# Replacements in a nanobody against an Enterobacterales HTH-like domain-containing protein

The target is an HTH-like domain-containing protein from Enterobacterales.

Target sequence: MKYVFIEKHQAEFSIKAMCRVLQVARSGWYAWRQRRHQINRRQQFRLVCDDAVRQTFAKAKQRYGAPRLADELPEYNIKTIAASLRRQGLRAKASRRFSPLSYREHV

Starting nanobody: EVQLVESGGGLVQPGGSLRLSCVGSGRTSGILYTGWYRQAPGQEPEFLARIYFNGLTDYADSVKGRFTISRDLAKSTVYLQMDYLKPEDTAVYYCNAELVRRGDNAWGQGTQVTVSS

Computed backbone of the complex, before any changes:
């Protein structure tokens, strides 16, 4: 997409020059950038949240579920943290010594 | 809570360069994007540049081609490289971070940049 190329290279080349070469209006570029900024906030929130949850989960040695992680991450509510854990496939460790096979169950 | 501290301002001749630094501390895990603004005496604050969590950048037309925003994630630092400085770039430069809580922002105290012969 021509606008994505402009965004990627804007530190290297002028917007005016790139718009001329790519045959796009500068006004179209600025309108696209404004809409992308709104989309970027939602995308940034998810990326930031998932990174914070993943790092905090690792610091807790994978023992904390969403309620305990929320104590460490007060900027996010429990539902947000739970959704982040599900998206990333992160599950709190449980004792596996006696999963459903506890020795009292074999009778 | 996020705290931001700018440094690197000073006096420079026209045509010169400066690199500003913005060091973040505290709950930096709540930052969506970090950027730079400036304010000259008697002027409204002016957006200059921002860098998003995923590394995308955005620049005001007034500084494009002369200013470059970058970061060092290991140091929790965002930089503004300013080249070909002009007297009209003279201002107090502020670092800003947009936070995950809507309406929350963190601002530094500002660093003075003076471009004069």
């Amino acid at each position: 997409m021509k606008y994505v190329f402009i965004e990627k290279h804007q530190a290297e080349f002028s917007i005016k020059a790139m718009c001329r070469v790519l045959q796009v209006a500068r006004s179209g570029w600025y309108a696209w950038r404004q809409r992308r900024h709104q989309i970027n906030r939602r995308q940034q929130f998810r990326l930031v949240c998932d990174d914070a949850v993943r790092q905090t989960f690792a610091k807790a040695k994978q023992r904390y579920g969403a309620p305990r992680l929320a104590d460490e991450l007060p900027e996010y509510n429990i539902k947000t943290i739970a959704a982040s854990l599900r998206r990333q496939g992160l599950r709190a460790k449980a004792s596996r010594r006696f999963s459903p096979l506890s020795y009292r169950e074999h009778v | 809570e996020v705290q931001l501290v700018e440094s690197g301002g000073g006096l420079v001749q026209p045509g010169g360069s400066l690199r500003l630094s913005c060091v973040g501390s505290g709950r930096t895990s709540g930052i969506l994007y970090t950027g730079w603004y400036r304010q000259a005496p008697g002027q409204e604050p002016e957006f200059l540049a921002r860098i998003y969590f995923n590394g995308l950048t955005d620049y005001a037309d007034s500084v494009k081609g002369r200013f470059t925003i970058s970061r060092d994630l290991a140091k929790s630092t965002v930089y503004l490289q300013m080249d070909y400085l002009k007297p009209e770039d003279t201002a107090v430069y502020y670092c800003n971070a947009e936070l995950v809580r809507r309406g929350d922002n963190a601002w530094g105290q500002g660093t003075q940049v003076t471009v004069s012969s």

All structures and binding effects here are computed estimates, untested by experiment.

## Mutant 1: F53Y

In the binder's CDR2, F53 rests against target L47, V48 and D51, and its backbone hydrogen-bonds to Q44. Does F53Y compromise binding relative to the starting design?

Prediction: No, it is an improvement. Y53 keeps those contacts, packs against Q44 and hydrogen-bonds to D51. Its hydroxyl probably suits the acidic edge of this hydrophobic patch. This mutant becomes the incumbent, the best design so far.

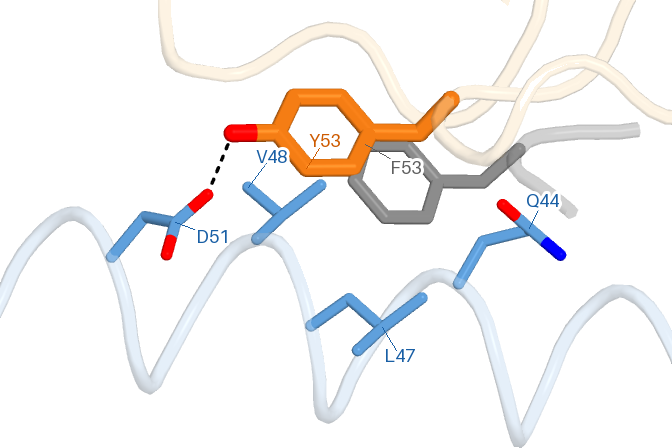
F53Y beside target Q44, L47, V48 and D51, with the old side chain gray, the new one orange and target residues blue. Here and below, any dashes link polar atoms that lie close in one sampled model; only those that persist from model to model count as bonds in the text.

## Mutant 2: Y33I

Binder Y33, in CDR1, touches target H37 and R41. Does Y33I weaken or strengthen the association?

Prediction: It does neither, and the incumbent stays. I33 keeps only the R41 contact, but new hydrogen bonds from binder E98 and L99 may compensate.

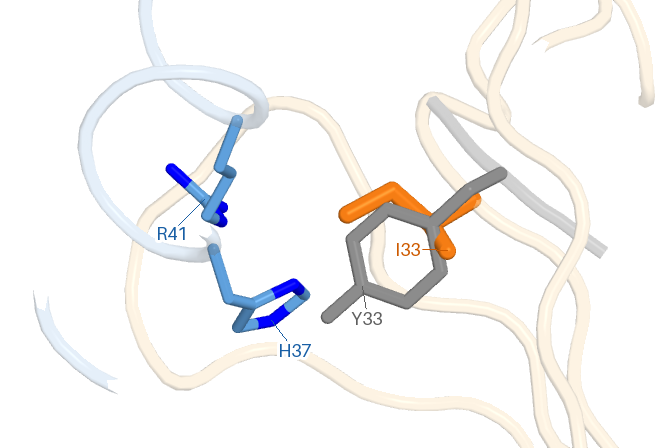
Y33I with target H37 and R41.

## Mutant 3: L32N

Binder L32, in CDR1, nestles among target R41, Q44, F45 and V48. Would L32N hurt how the binder sticks?

Prediction: Yes, it is expected to hurt. N32 retains only Q44, and the binder shifts. A polar amide is probably a poor substitute for leucine against F45 and V48.

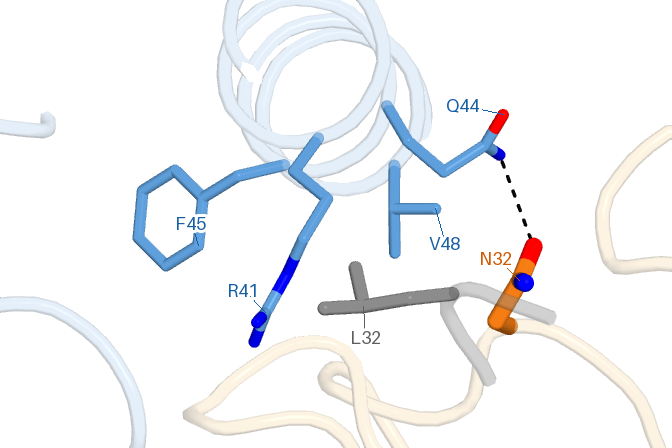
L32N with target R41, Q44, F45 and V48.

## Mutant 4: Y59D

Binder Y59, in CDR2, only grazes target R33. Does Y59D improve or worsen binding?

Prediction: It worsens it greatly. D59 finds no steady partner, and binder Y52 loses its hydrogen bond to target H37. The faint original contact does not explain so large an effect.

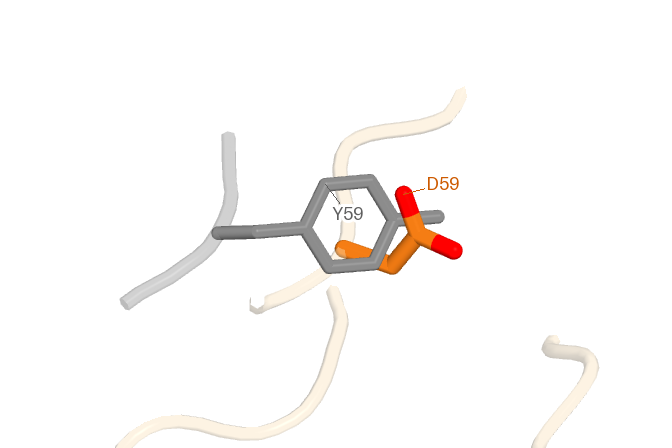
Y59D, with no target residue near enough to draw.

## Mutant 5: Y53F, N54D and N105E

Binder Y53 hydrogen-bonds to target Q44 and D51, binder N54 contacts Q44 and L47, and N105 in CDR3 has no steady partner. After these three replacements, does binding go down?

Prediction: Yes, it goes down. F53 still packs but loses both hydrogen bonds, while D54 and E105 make no lasting contact. The lost CDR2 bonds may be responsible, though no replacement is isolated here.

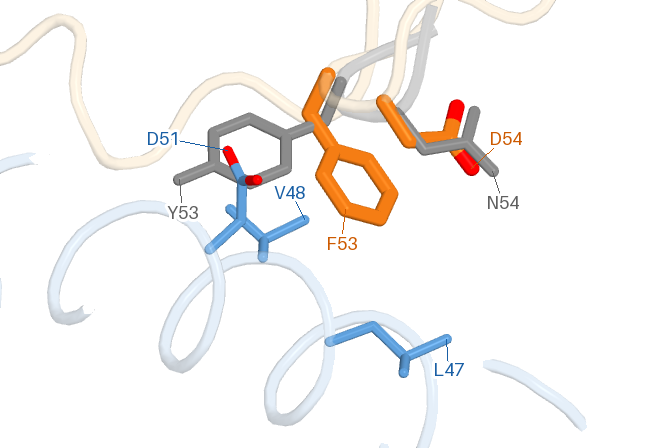
Y53F and N54D near target L47, V48 and D51, with the old binder laid onto the new pose.

## Mutant 6: R27D, I31T and Y52D

In CDR1, R27 forms a salt bridge with target E75 and I31 brushes V48. In CDR2, Y52 contacts target H37, N40 and Q44. Do these replacements favor or disfavor complex formation?

Prediction: They strongly disfavor it, and no reliable binding arrangement emerges. Repulsion from E75 and loss of the aromatic ring could both contribute.

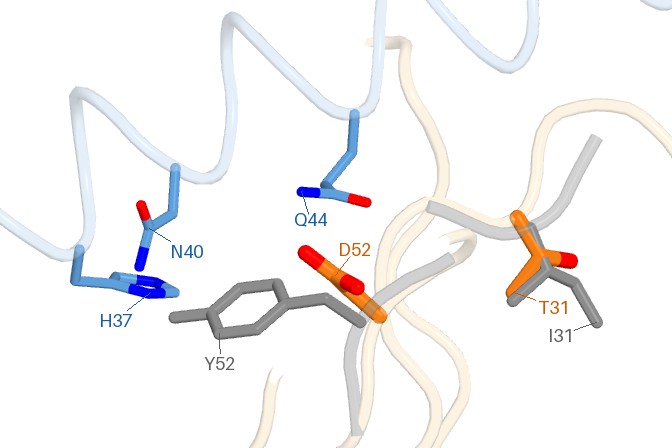
Y52D and I31T laid onto the incumbent's pose, with target H37, N40 and Q44.

## Mutant 7: L56F

Binder L56, in CDR2, lightly touches target N40. Does L56F compromise binding relative to the incumbent?

Prediction: Yes, severely. F56 makes no stable contact, and binder R50 and Y52 stop packing against target H37. The bulkier ring may disturb its neighbors.

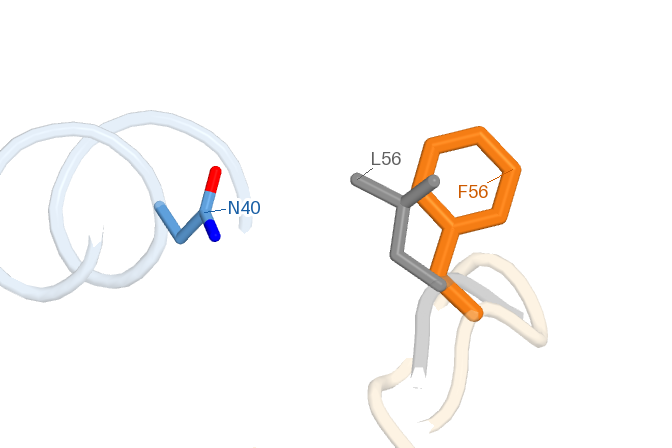
L56F with target N40.

## Mutant 8: R50N

Binder R50, in CDR2, lies against target H37 and hydrogen-bonds to it. Does R50N weaken or strengthen the association?

Prediction: It weakens it sharply. N50 hardly reaches H37, the pose shifts, and binder Y33 and Y52 also lose their packing there. Asparagine is probably too short to hold this cluster together.

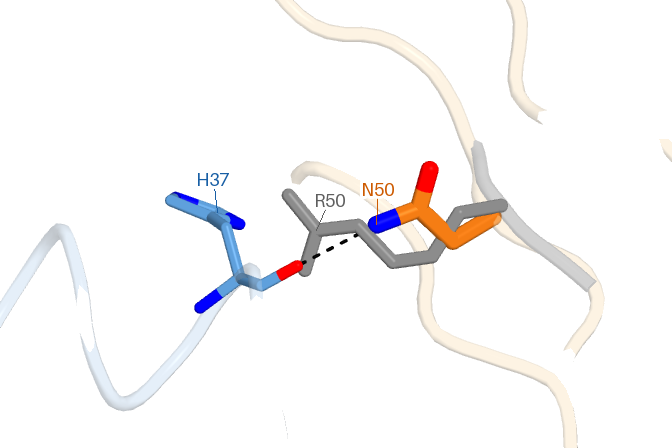
R50N near target H37, with the old binder laid onto the new pose.

## Mutant 9: E98Y

Binder E98, in CDR3, forms a salt bridge with target R41. Would E98Y hurt the binder's hold?

Prediction: Yes, it should hurt badly. Y98 merely skims target Q44, the binder moves, and its L32 leaves R41 and F45. The charge pair likely helps position the binder.

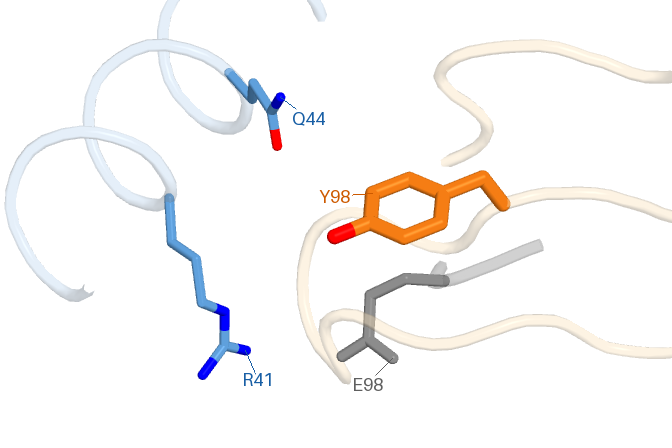
E98Y with target R41 and Q44.

## Mutant 10: Y52D

Binder Y52 lies across target H37, N40 and Q44, hydrogen-bonding to H37. Does Y52D alone improve or worsen binding?

Prediction: It worsens it. D52 contacts only Q44, albeit with a hydrogen bond. Aspartate seems too small to span successive helical turns as tyrosine does.

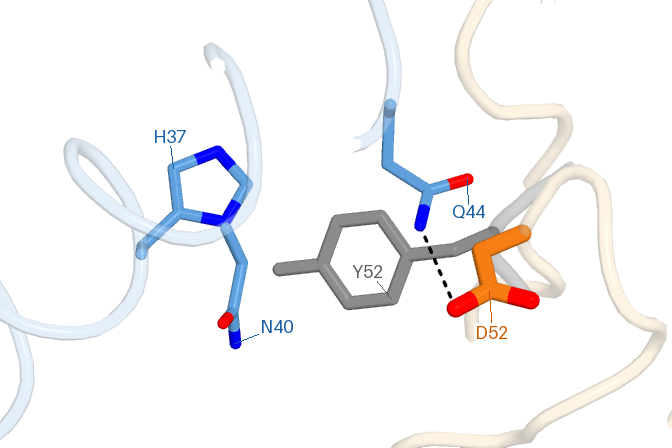
Y52D with target H37, N40 and Q44.

## Mutant 11: N54A

Binder N54 touches target L47 and hydrogen-bonds to Q44 through both backbone and side chain. After N54A, does binding drop?

Prediction: No, it rises, and this mutant becomes the incumbent. A54 keeps only the backbone bond, so the amide appears dispensable. Binder R102 no longer sits near the like-charged target R41, which may help, but the local contacts do not explain the gain.

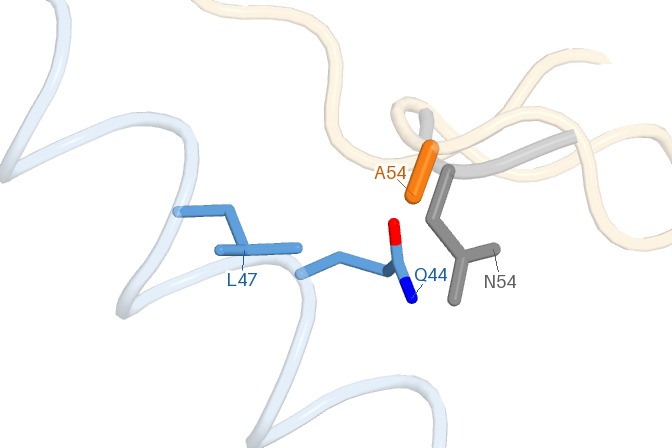
N54A with target Q44 and L47.

## Mutant 12: G30S

Binder G30, in CDR1, just reaches target V48. Is complex formation favored or disfavored by G30S?

Prediction: Disfavored. S30 grazes target V48 and E75. Binder D61 loses a hydrogen bond to target W29, but others form elsewhere, leaving the cause unclear.

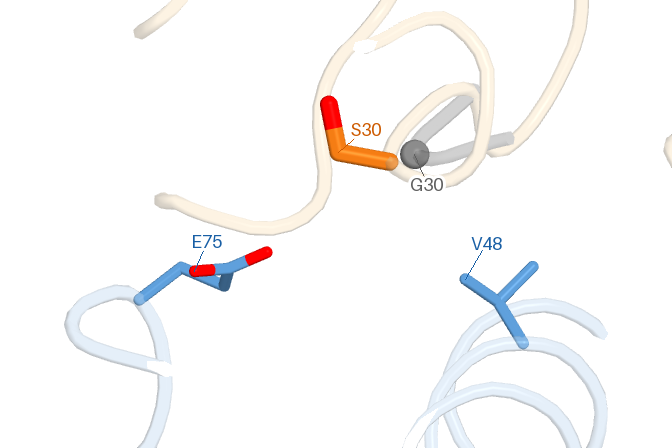
G30S with target V48 and E75.

## Mutant 13: G30S, Y33I and E98D

In the incumbent, G30 brushes target V48, Y33 leans on target H37, and E98 pairs with target R41. Do these replacements together compromise binding?

Prediction: No, the mutant roughly matches the incumbent, which stays. S30 has no steady contact, I33 switches to R41, and D98 preserves the salt bridge. A new backbone hydrogen bond from binder L99 to R41 may offset any cost of serine.

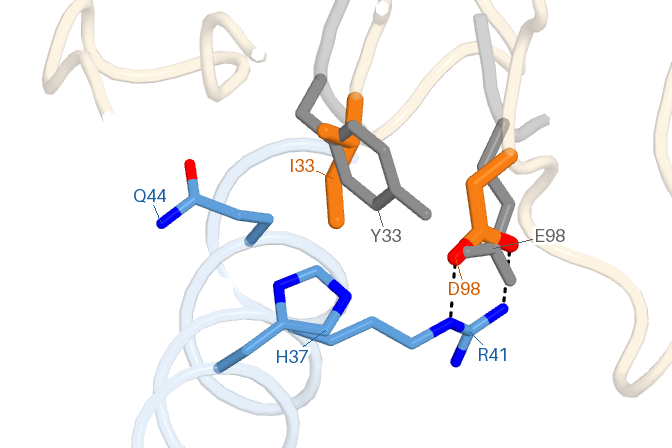
Y33I and E98D with target H37, R41 and Q44.

## Mutant 14: Y53E, A54P and Y59V

Binder Y53 covers target Q44, L47, V48 and D51. The backbones of binder A54 and Y59 bond to target Q44 and R33, respectively. Do these replacements improve or worsen binding?

Prediction: They worsen it greatly. E53 keeps only its backbone bond to Q44, while P54 and V59 disengage. Glutamate probably suits neither the hydrophobic patch nor D51, and proline lacks a backbone NH, but their effects cannot be separated.

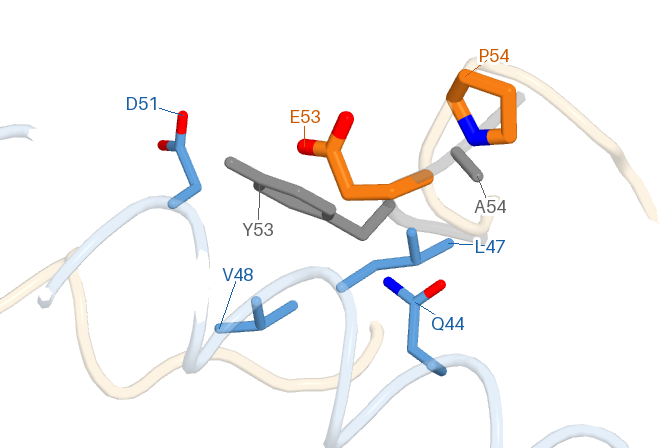
Y53E and A54P with target Q44, L47, V48 and D51.

## Mutant 15: S29T, Y52N and R101G

S29 in CDR1 skims target V48, binder Y52 spans H37, N40 and Q44, and R101 in CDR3 lacks a steady partner. After these replacements, does binding fall?

Prediction: Yes, steeply, and the binder cannot be placed with confidence. Losing the Y52 ring is a plausible cause, though the other replacements may contribute.

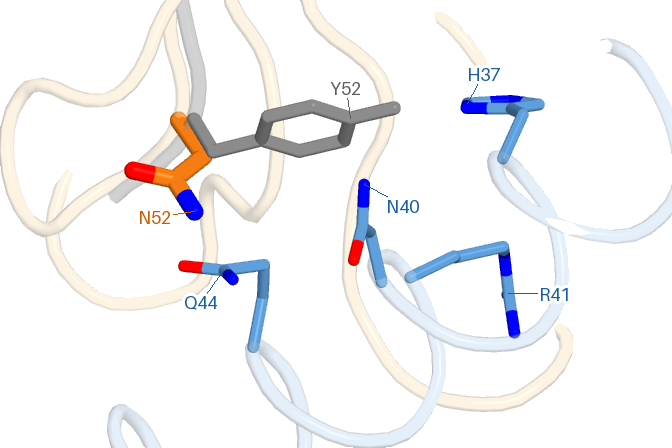
Y52N laid onto the incumbent's pose, with target H37, N40, R41 and Q44.

## Mutant 16: G30S, E98D and V100P

Binder G30 grazes target V48, binder E98 pairs with R41, and V100 in CDR3 sits against target F45, E75 and Y76. Do these replacements favor or disfavor complex formation?

Prediction: They favor it, and all three enter the incumbent. S30 touches the target only lightly, D98 keeps the salt bridge, P100 keeps valine's partners, and binder L99 gains a backbone bond to R41. Proline may stiffen the loop in a useful shape, but it is not tested alone.

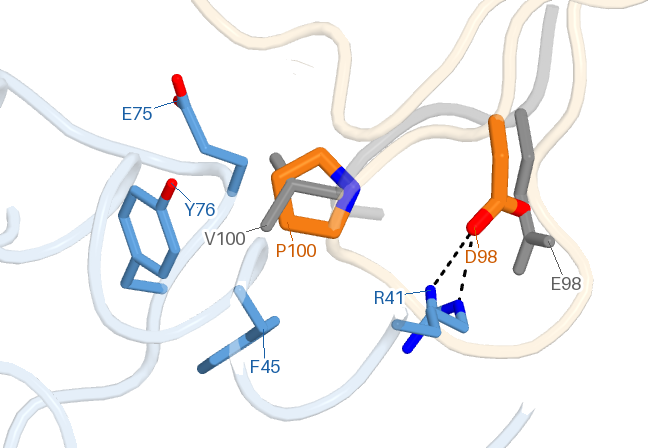
V100P and E98D with target R41, F45, E75 and Y76.

## Mutant 17: Y33E, D98F and R101Q

Binder Y33, D98 and R101 contact target H37, R41 and E75, respectively. Would these replacements hurt how the binder sticks?

Prediction: Yes, they are expected to hurt. E33 takes over the salt bridge to R41, F98 packs against that arginine, and Q101 bonds to the backbone of target P74. However, binder L32 and L99 lose their R41 contacts, suggesting that the acid is better placed at position 98.

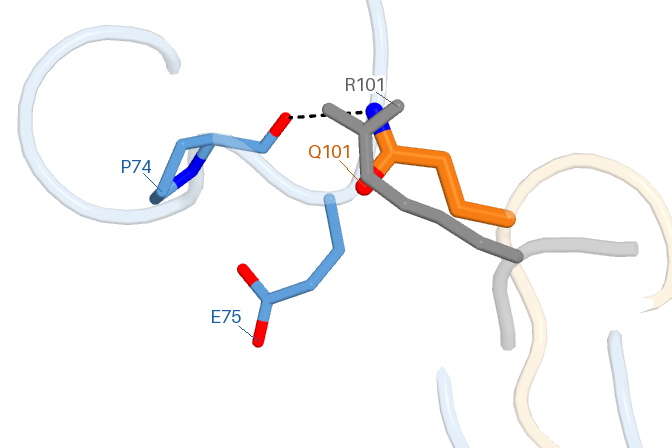
R101Q with target P74 and E75.

## What the target wants from a binder

The best design is mutant 16, carrying G30S, F53Y, N54A, E98D and V100P. It is predicted to bind far better than the start, with a confidently modeled interface.

Final sequence: EVQLVESGGGLVQPGGSLRLSCVGSGRTSSILYTGWYRQAPGQEPEFLARIYYAGLTDYADSVKGRFTISRDLAKSTVYLQMDYLKPEDTAVYYCNADLPRRGDNAWGQGTQVTVSS

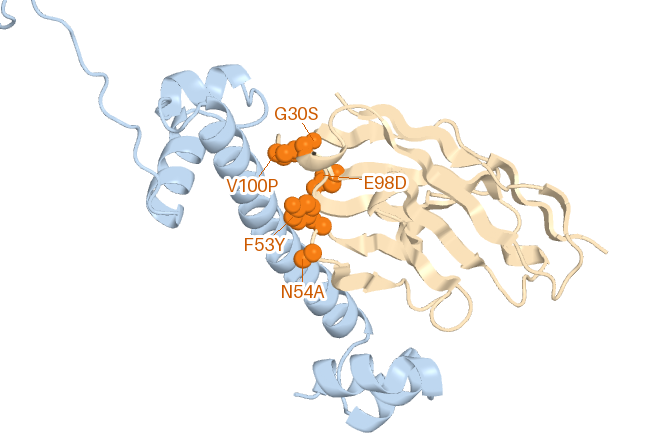
The final complex, with the target pale blue, the binder pale orange and side chains that differ from the start as orange spheres.

The predictions favor a binder that covers the target's helical surface from H37 to D51. That calls for hydrophobic L32 against target F45 and V48, long R50 and aromatic Y52 at target H37, and Y53 offering its hydroxyl to target D51. They also favor an acid at binder position 98 facing R41 and a small alanine at 54. P100 is supported only alongside S30 and D98, while position 33 tolerates isoleucine.

The predictions disfavor short polar side chains at binder positions 32, 50 and 52, an aromatic ring at 98, and G30S alone. They also argue against L56F and Y59D, which are costly in the models even though the original residues scarcely meet the target.